Student: The target is a glycoside hydrolase family protein from an unclassified Methylobacterium: MLVKALGEFAGASVEKCITREILDPTYVAFLDLAYNIGSGAFCRSTVVRKFNAGDRRGACDALLLFNKAGGKVIPGLTARRERERALCLKGI

The starting antibody Fv, numbered sequentially along each chain, is: VH: EVQLVESGGGLVQPGGSLRLSCAASGFTLGKYYMHWVRQAPGKGLEWVAATYSDEGFTTYADSVKGRFTISADTSKNTAYLQMNSLRAEDTAVYYCAREKNKKYDDFAYWGQGTLVTVSS VL: DIQMTQSPSSLSASVGDRVTITCRASQSINSFLAWYQQKPGKAPKLLIYSASKLQSGVPSRFSGSRSGTDFTLTISSLQPEDFATYYCQQSKYWFTFGQGTKVEIK

The two are predicted to dock like this:
């Protein structure tokens, strides 16, 4: 219930700020990031900026920037971002 | 009902200028990508330019970059193509088109086109 | 820069025939591929988007498929109203159209 409700909320916000056609693998990767960092931060991110400008690969690469908590690189976040990038690249 | 109506085509000398208009109805123009696509007589289709005016975004085909400017006036729900330094190879029917929806980029809505002839 | 190569450039077929038109992308474009129909003196009409999805109002005799960088538009049973030129279009790297395939009815 909570995960579905948060996924639905993040999904609506992701679609609001993405202006180019997006395939499911890339969309799921973006949804995962937006769920993690919040829809507002996602929509203002380098990820969205590059995607909307037509740089889909650059957008996927920019996912790797979101690997910190409290100003420190967190290995678990890095690993998650790398998996998201791999998924993202399947939809470009 | 989505409708797009182009105007402003005509005969112009090489090096001259024209401004094309695309009057839109049935939707808010700035919330969708708007495009210009041209077709030289007896030839295929060529994408020319796009704008997403709510975000001030524009992009152009290499063949027109630096000479053409796409813009929009949301108060008139109208897109424009300012064409400068026109060449004979710019002779074409110019179509205004809109993307299918926010999920799909493909051109689902088209005007009937306006003819631009660049001739000495 | 991406090129879209259509074949054949023209064909003639009889009503009821199965017609196949192909389009090859010069590099991977995933499923960012659309098909358009254009009749003389008219604007293009979207038939297929996302390589295989049928646009609303388009007859089900039209279908699209993908194999790698090769894309196919199929008309399962050609009708007299299908006389037209058909264009593919990639949308991964903004937009590029194929050169067109003219379909004539015998």
């Amino acid at each position: 219930m909570l995960v579905k409700a948060l996924g639905e909320f993040a999904g609506a916000s992701v679609e609001k700020c993405i202006t180019r056609e997006i395939l499911d693998p890339t969309y799921v990767a973006f949804l995962d990031l937006a769920y993690n960092i919040g829809s507002g931060a996602f929509c203002r991110s380098t990820v969205v900026r590059k995607f909307n400008a037509g740089d889909r690969r650059g957008a996927c690469d920019a996912l790797l920037l979101f690997n910190k908590a409290g100003g420190k690189v967190i290995p678990g976040l890095t690993a998650r971002r790398e998996r998201e990038r791999a998924l993202c690249l399947k939809g470009i | 009902e989505v409708q797009l109506v182009e105007s402003g085509g005509g005969l112009v000398q090489p090096g001259g200028s024209l401004r094309l208009s695309c009057a839109a109805s049935g939707f808010t123009l700035g919330k969708y990508y708007m495009h210009w696509v041209r077709q030289a007589p007896g030839k295929g289709l060529e994408w020319v330019a796009a704008t997403y005016s709510d975000e001030g975004f524009t992009t152009y085909a290499d063949s027109v970059k630096g000479r053409f400017t796409i813009s929009a006036d949301t108060s008139k729900n109208t897109a424009y193509l300012q064409m400068n330094s026109l060449r004979a190879e710019d002779t074409a029917v110019y179509y205004c088109a809109r993307e299918k929806n926010k999920k799909y980029d493909d051109f689902a809505y088209w005007g009937q086109g306006t003819l631009v002839t660049v001739s000495s | 820069d991406i090129q879209m190569t259509q074949s054949p450039s023209s064909l003639s077929a009889s009503v009821g025939d199965r017609v196949t038109i192909t389009c090859r992308a010069s590099q991977s474009i995933n499923s960012f591929l659309a098909w358009y129909q254009q009749k003389p003196g008219k604007a293009p009409k979207l038939l297929i988007y996302s390589a295989s999805k049928l646009q609303s109002g388009v007859p089900s005799r039209f279908s699209g498929s993908r194999s790698g960088t090769d894309f196919t538009l199929t008309i399962s049973s050609l009708q007299p109203e299908d006389f037209a030129t058909y264009y593919c279009q990639q949308s991964k790297y903004w937009f590029t159209f194929g050169q067109g395939t003219k379909v004539e009815i015998k």

Tutor: Every structure and outcome here is a computed prediction, not a measurement.

Student: Does heavy-chain F57L help or hurt?

Tutor: It helps predicted binding. In CDR-H2, phenylalanine rests against target A53, whereas leucine meets target T19. The smaller side chain may fit better, though heavy-chain Y33 loses its hydrogen bonds to target T19 and N52. This variant becomes the parent sequence.

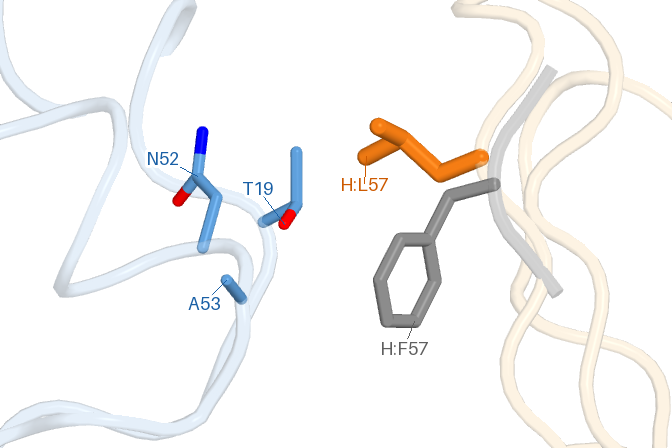
Heavy-chain F57L, with the old side chain gray, the new one orange, and target T19, N52 and A53 blue. Dashes in these pictures mark polar contacts in a single prediction; a bond that most other predictions lack is treated as absent in the text.

Student: True or false: adding light-chain Y93Q and W94L weakens binding.

Tutor: False; predicted binding tightens. In CDR-L3, Y93 has no lasting contact, but glutamine hydrogen-bonds to target D55 and the backbone of R56 and R57. Tryptophan touches target R20 and A53, while leucine lies against target G54, forming a backbone-to-backbone hydrogen bond. Heavy-chain Y33 also regains its bonds. The added polar contacts plausibly help, but neither mutation can be credited alone. Both are kept.

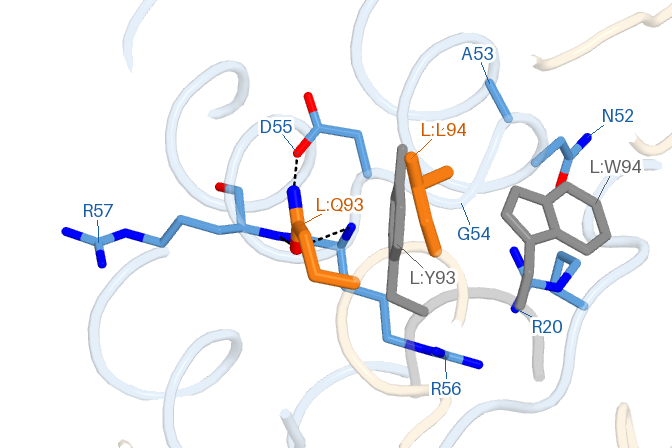
Light-chain Y93Q and W94L beside target R20 and N52 through R57.

Student: Do heavy-chain Y33Q and Y52T leave affinity intact?

Tutor: No, predicted affinity drops. Glutamine in CDR-H1 preserves the hydrogen bonds to target T19 and N52 but loses the ring's packing against T19 and R20. Threonine in CDR-H2 gives up contact with target T19. Lost aromatic packing is a likely cause, and the parent sequence stays.

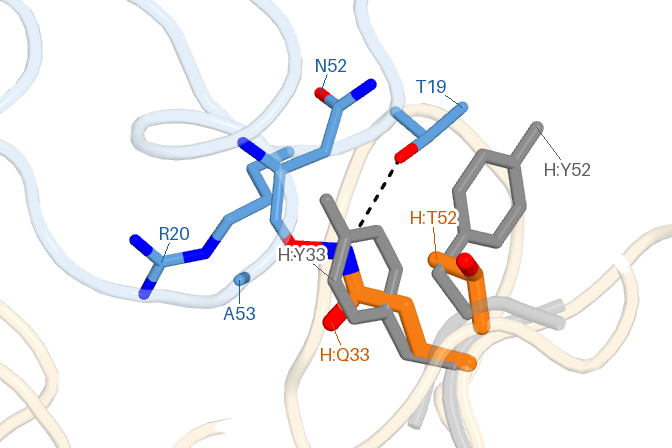
Heavy-chain Y33Q and Y52T near target T19, R20, N52 and A53, with the old binder overlaid on the new pose.

Student: Does binding rise after light-chain F32Y and Q93S?

Tutor: No, it is predicted to fall sharply. In the parent sequence, F32 in CDR-L1 nestles against target E21, L23, R56 and I92, while light-chain Q93 bonds to target D55 through R57. The variant cannot be placed reliably, so its contacts are unknown. Neither mutation is kept.

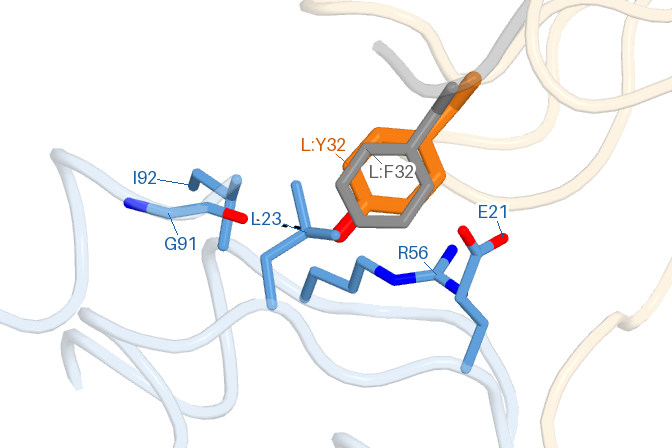
Light-chain F32Y among target E21, L23, R56 and I92.

Student: Is heavy-chain K102S a help or a hindrance?

Tutor: A large hindrance to predicted binding. This CDR-H3 lysine only grazes target T19, serine makes no stable contact, and light-chain N30 even gains a hydrogen bond to the target's I92 backbone. The contacts don't explain the loss. Lysine stays.

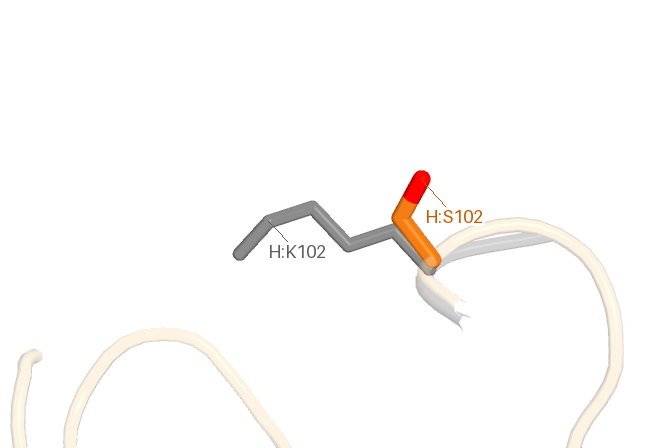
Heavy-chain K102S, with no target residue near enough to show.

Student: True or false: the light-chain K92N variant binds less tightly than the parent sequence.

Tutor: False; it is predicted to bind more tightly. Both CDR-L3 residues touch target I92 and bond through their backbone to target R56, while light-chain F32 loses its contact with target I92. No new contact explains the gain, but removing a positive charge near the target's arginine may ease repulsion. K92N joins the parent sequence.

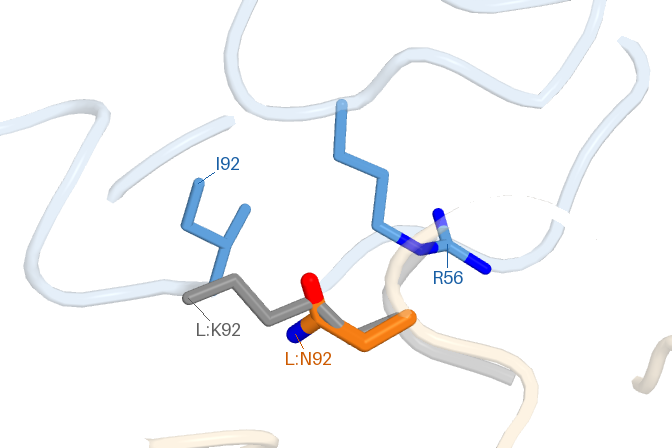
Light-chain K92N beside target R56 and I92.

Student: Does affinity hold with the reversal, heavy-chain L57F?

Tutor: No, modelled affinity declines. Leucine now touches target N52 and A53, whereas phenylalanine touches only N52. The smaller, branched side chain again seems to suit this helical patch, so it stays.

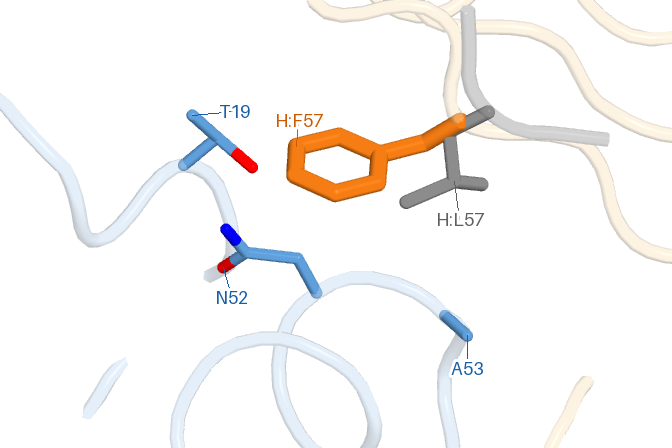
Heavy-chain L57F near target T19, N52 and A53.

Student: Determine whether binding rises after light-chain F32Y alone.

Tutor: No, predicted binding stays about level, and phenylalanine is retained. Tyrosine keeps the packing against target E21, L23 and R56, adding hydrogen bonds to R56 and the E21 backbone. These may merely repay the cost of stripping water from its hydroxyl. That casts suspicion on light-chain Q93S in the earlier pair, although the parent sequence has since changed.

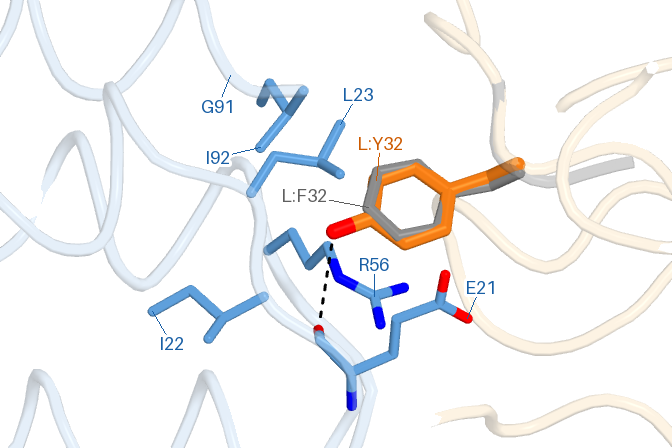
Light-chain F32Y with target E21, I22, L23, R56 and I92.

Student: Does heavy-chain D105E help or hurt?

Tutor: It hurts predicted binding badly. This CDR-H3 aspartate forms salt bridges with target R20 and R56. Glutamate keeps both, but loses the packing against target R20 and a hydrogen bond to the E21 backbone. Heavy-chain Y104 also loses touch with target E21. With charge unchanged, the extra methylene probably spoils a close fit. Aspartate stays.

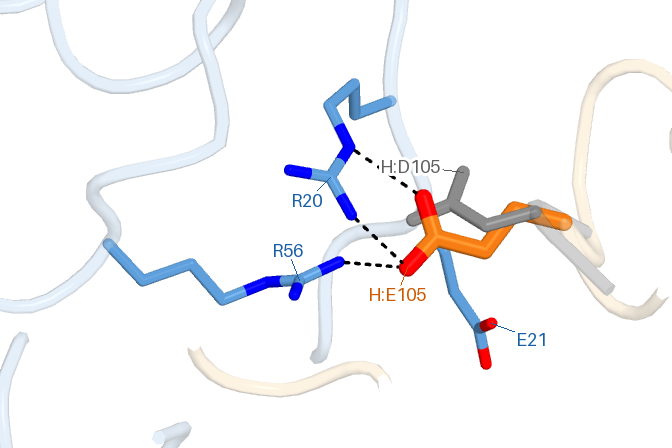
Heavy-chain D105E among target R20, E21 and R56.

Student: True or false: heavy-chain K103H loosens binding.

Tutor: True, predicted binding is far weaker, so lysine remains. It sits in CDR-H3 and just brushes target E21; the histidine variant has no trustworthy bound arrangement. Losing positive charge near that glutamate may matter, but so faint a contact explains little.

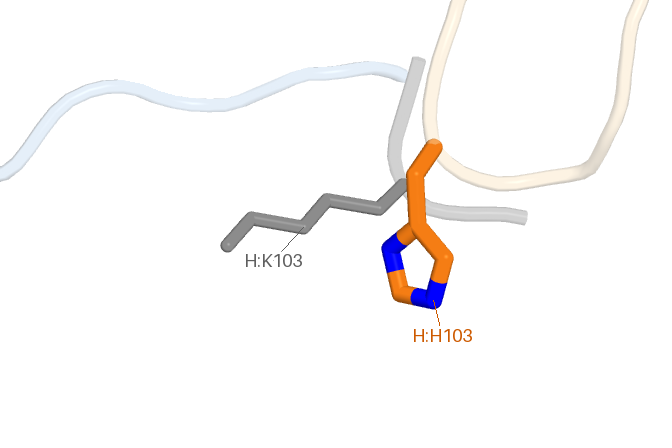
Heavy-chain K103H, with no target residue close enough to draw.

Student: Does heavy-chain Y52S preserve affinity?

Tutor: No, computed affinity drops steeply. Tyrosine leans on target T19, and with serine the binder's position becomes uncertain. Like the earlier pair containing threonine here, this suggests a small hydroxyl-bearing side chain cannot replace the ring. Tyrosine is kept.

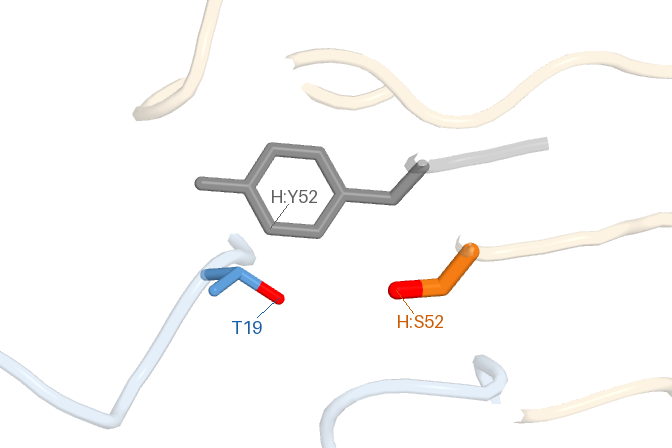
Heavy-chain Y52S beside target T19.

Student: Does binding increase with light-chain F32D?

Tutor: No, predicted binding plunges, and no dependable complex emerges. Aspartate removes the ring lying against target E21, L23 and R56, and would put negative charge near E21. Since tyrosine alone is tolerated, this position appears to favor an aromatic residue. The parent sequence stands.

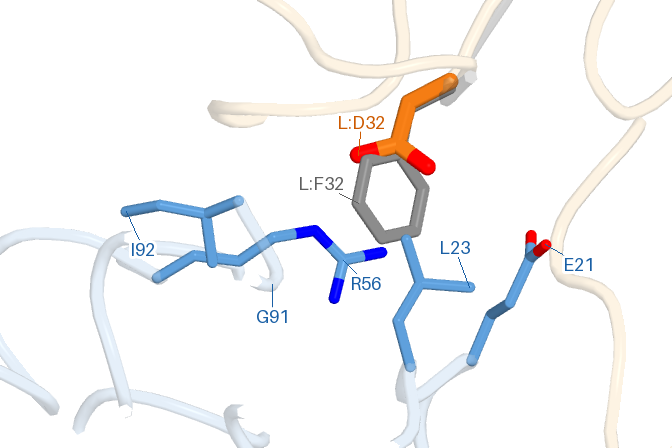
Light-chain F32D laid onto the earlier design's pose, near target E21, L23, R56 and I92.

Student: Is light-chain S50Y helpful or harmful?

Tutor: Very harmful, by prediction. The CDR-L2 serine hydrogen-bonds to target E21. The tyrosine variant cannot be positioned with confidence, so crowding by the ring is only a plausible guess. Serine stays.

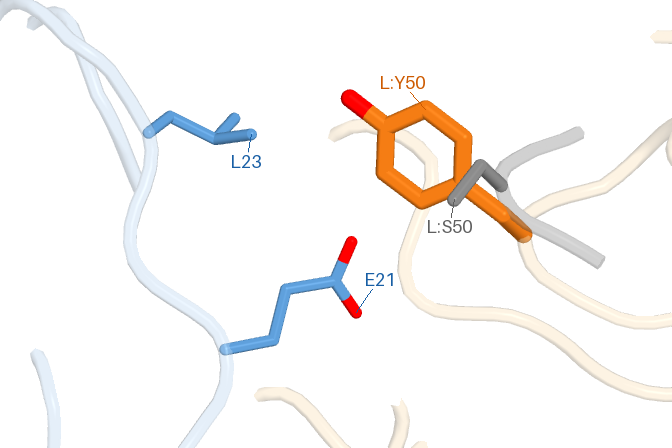
Light-chain S50Y near target E21 and L23.

Student: True or false: the light-chain F95V variant binds less tightly.

Tutor: True, it is expected to bind much less tightly and is set aside. Phenylalanine in CDR-L3 only skims target R20, and valine has no lasting contact. Heavy-chain T59 and D105 lose their hydrogen bonds to the backbone of target A53 and E21, respectively, so the ring may support neighboring loops.

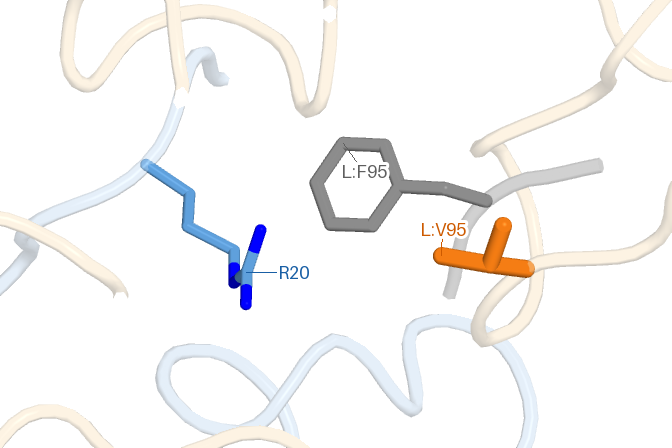
Light-chain F95V beside target R20.

Student: Is affinity intact after light-chain N30F and L94S?

Tutor: No, predicted affinity falls heavily. The CDR-L1 asparagine touches target L23 and I92 and bonds to the K90 backbone, while the leucine sits against target G54. Both sites may be disturbed, but the variant's placement is unreliable and the effects cannot be separated. Neither mutation carries forward.

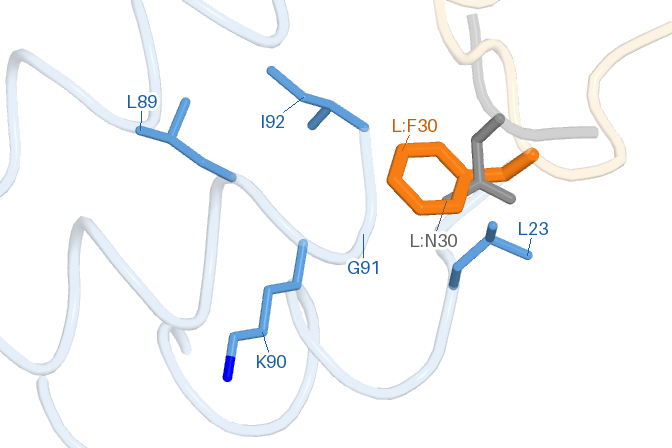
Light-chain N30F near target L23, K90, G91 and I92.

Student: Determine whether binding rises after heavy-chain T59L.

Tutor: No, modelled binding falls. The CDR-H2 threonine hydrogen-bonds to the backbone of target A53, whereas leucine can only rest against it. Light-chain Q93 also loses its hold on target D55. Gains elsewhere, including light-chain F95 against target R20, apparently fail to compensate. Threonine stays.

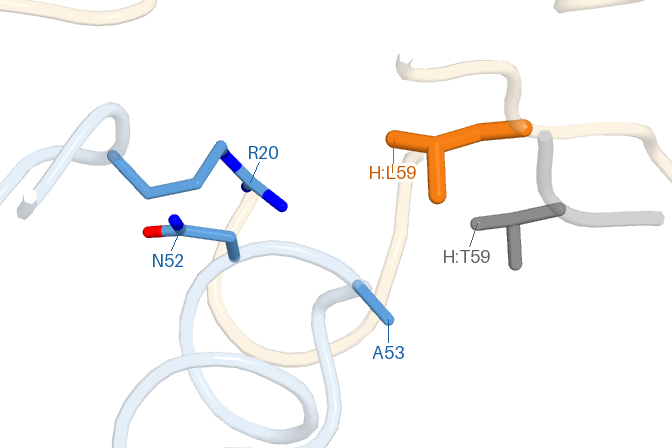
Heavy-chain T59L with target R20, N52 and A53.

Student: Which design is best overall?

Tutor: The one with heavy-chain F57L and light-chain K92N, Y93Q and W94L. It has a confidently modelled interface and is predicted to bind far better than the start: VH: EVQLVESGGGLVQPGGSLRLSCAASGFTLGKYYMHWVRQAPGKGLEWVAATYSDEGLTTYADSVKGRFTISADTSKNTAYLQMNSLRAEDTAVYYCAREKNKKYDDFAYWGQGTLVTVSS VL: DIQMTQSPSSLSASVGDRVTITCRASQSINSFLAWYQQKPGKAPKLLIYSASKLQSGVPSRFSGSRSGTDFTLTISSLQPEDFATYYCQQSNQLFTFGQGTKVEIK

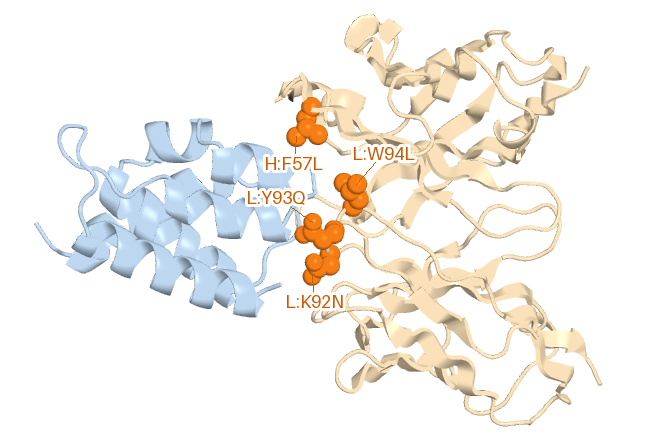
The final complex, with the target pale blue, the binder pale orange, and side chains that differ from the start as orange spheres.

Student: What does this target want from a binder?

Tutor: The predictions favor a close fit around target T19, R20, E21 and R56. That means aspartate at heavy-chain 105 to pair with both arginines, tyrosines at heavy-chain 33 and 52 for packing, an aromatic ring at light-chain 32, and a small hydrogen-bonding serine at light-chain 50.

Along target N52 through R57, they favor leucine at heavy-chain 57, threonine at heavy-chain 59, and the uncharged run of asparagine, glutamine and leucine at light-chain 92 through 94, which bonds to the target's backbone.

They argue against lengthening the aspartate, shrinking those packing rings, enlarging light-chain S50, making heavy-chain T59 hydrophobic, or combining light-chain N30F with L94S. They also favor keeping heavy-chain K102 and K103 and light-chain F95, even though these hardly reach the target.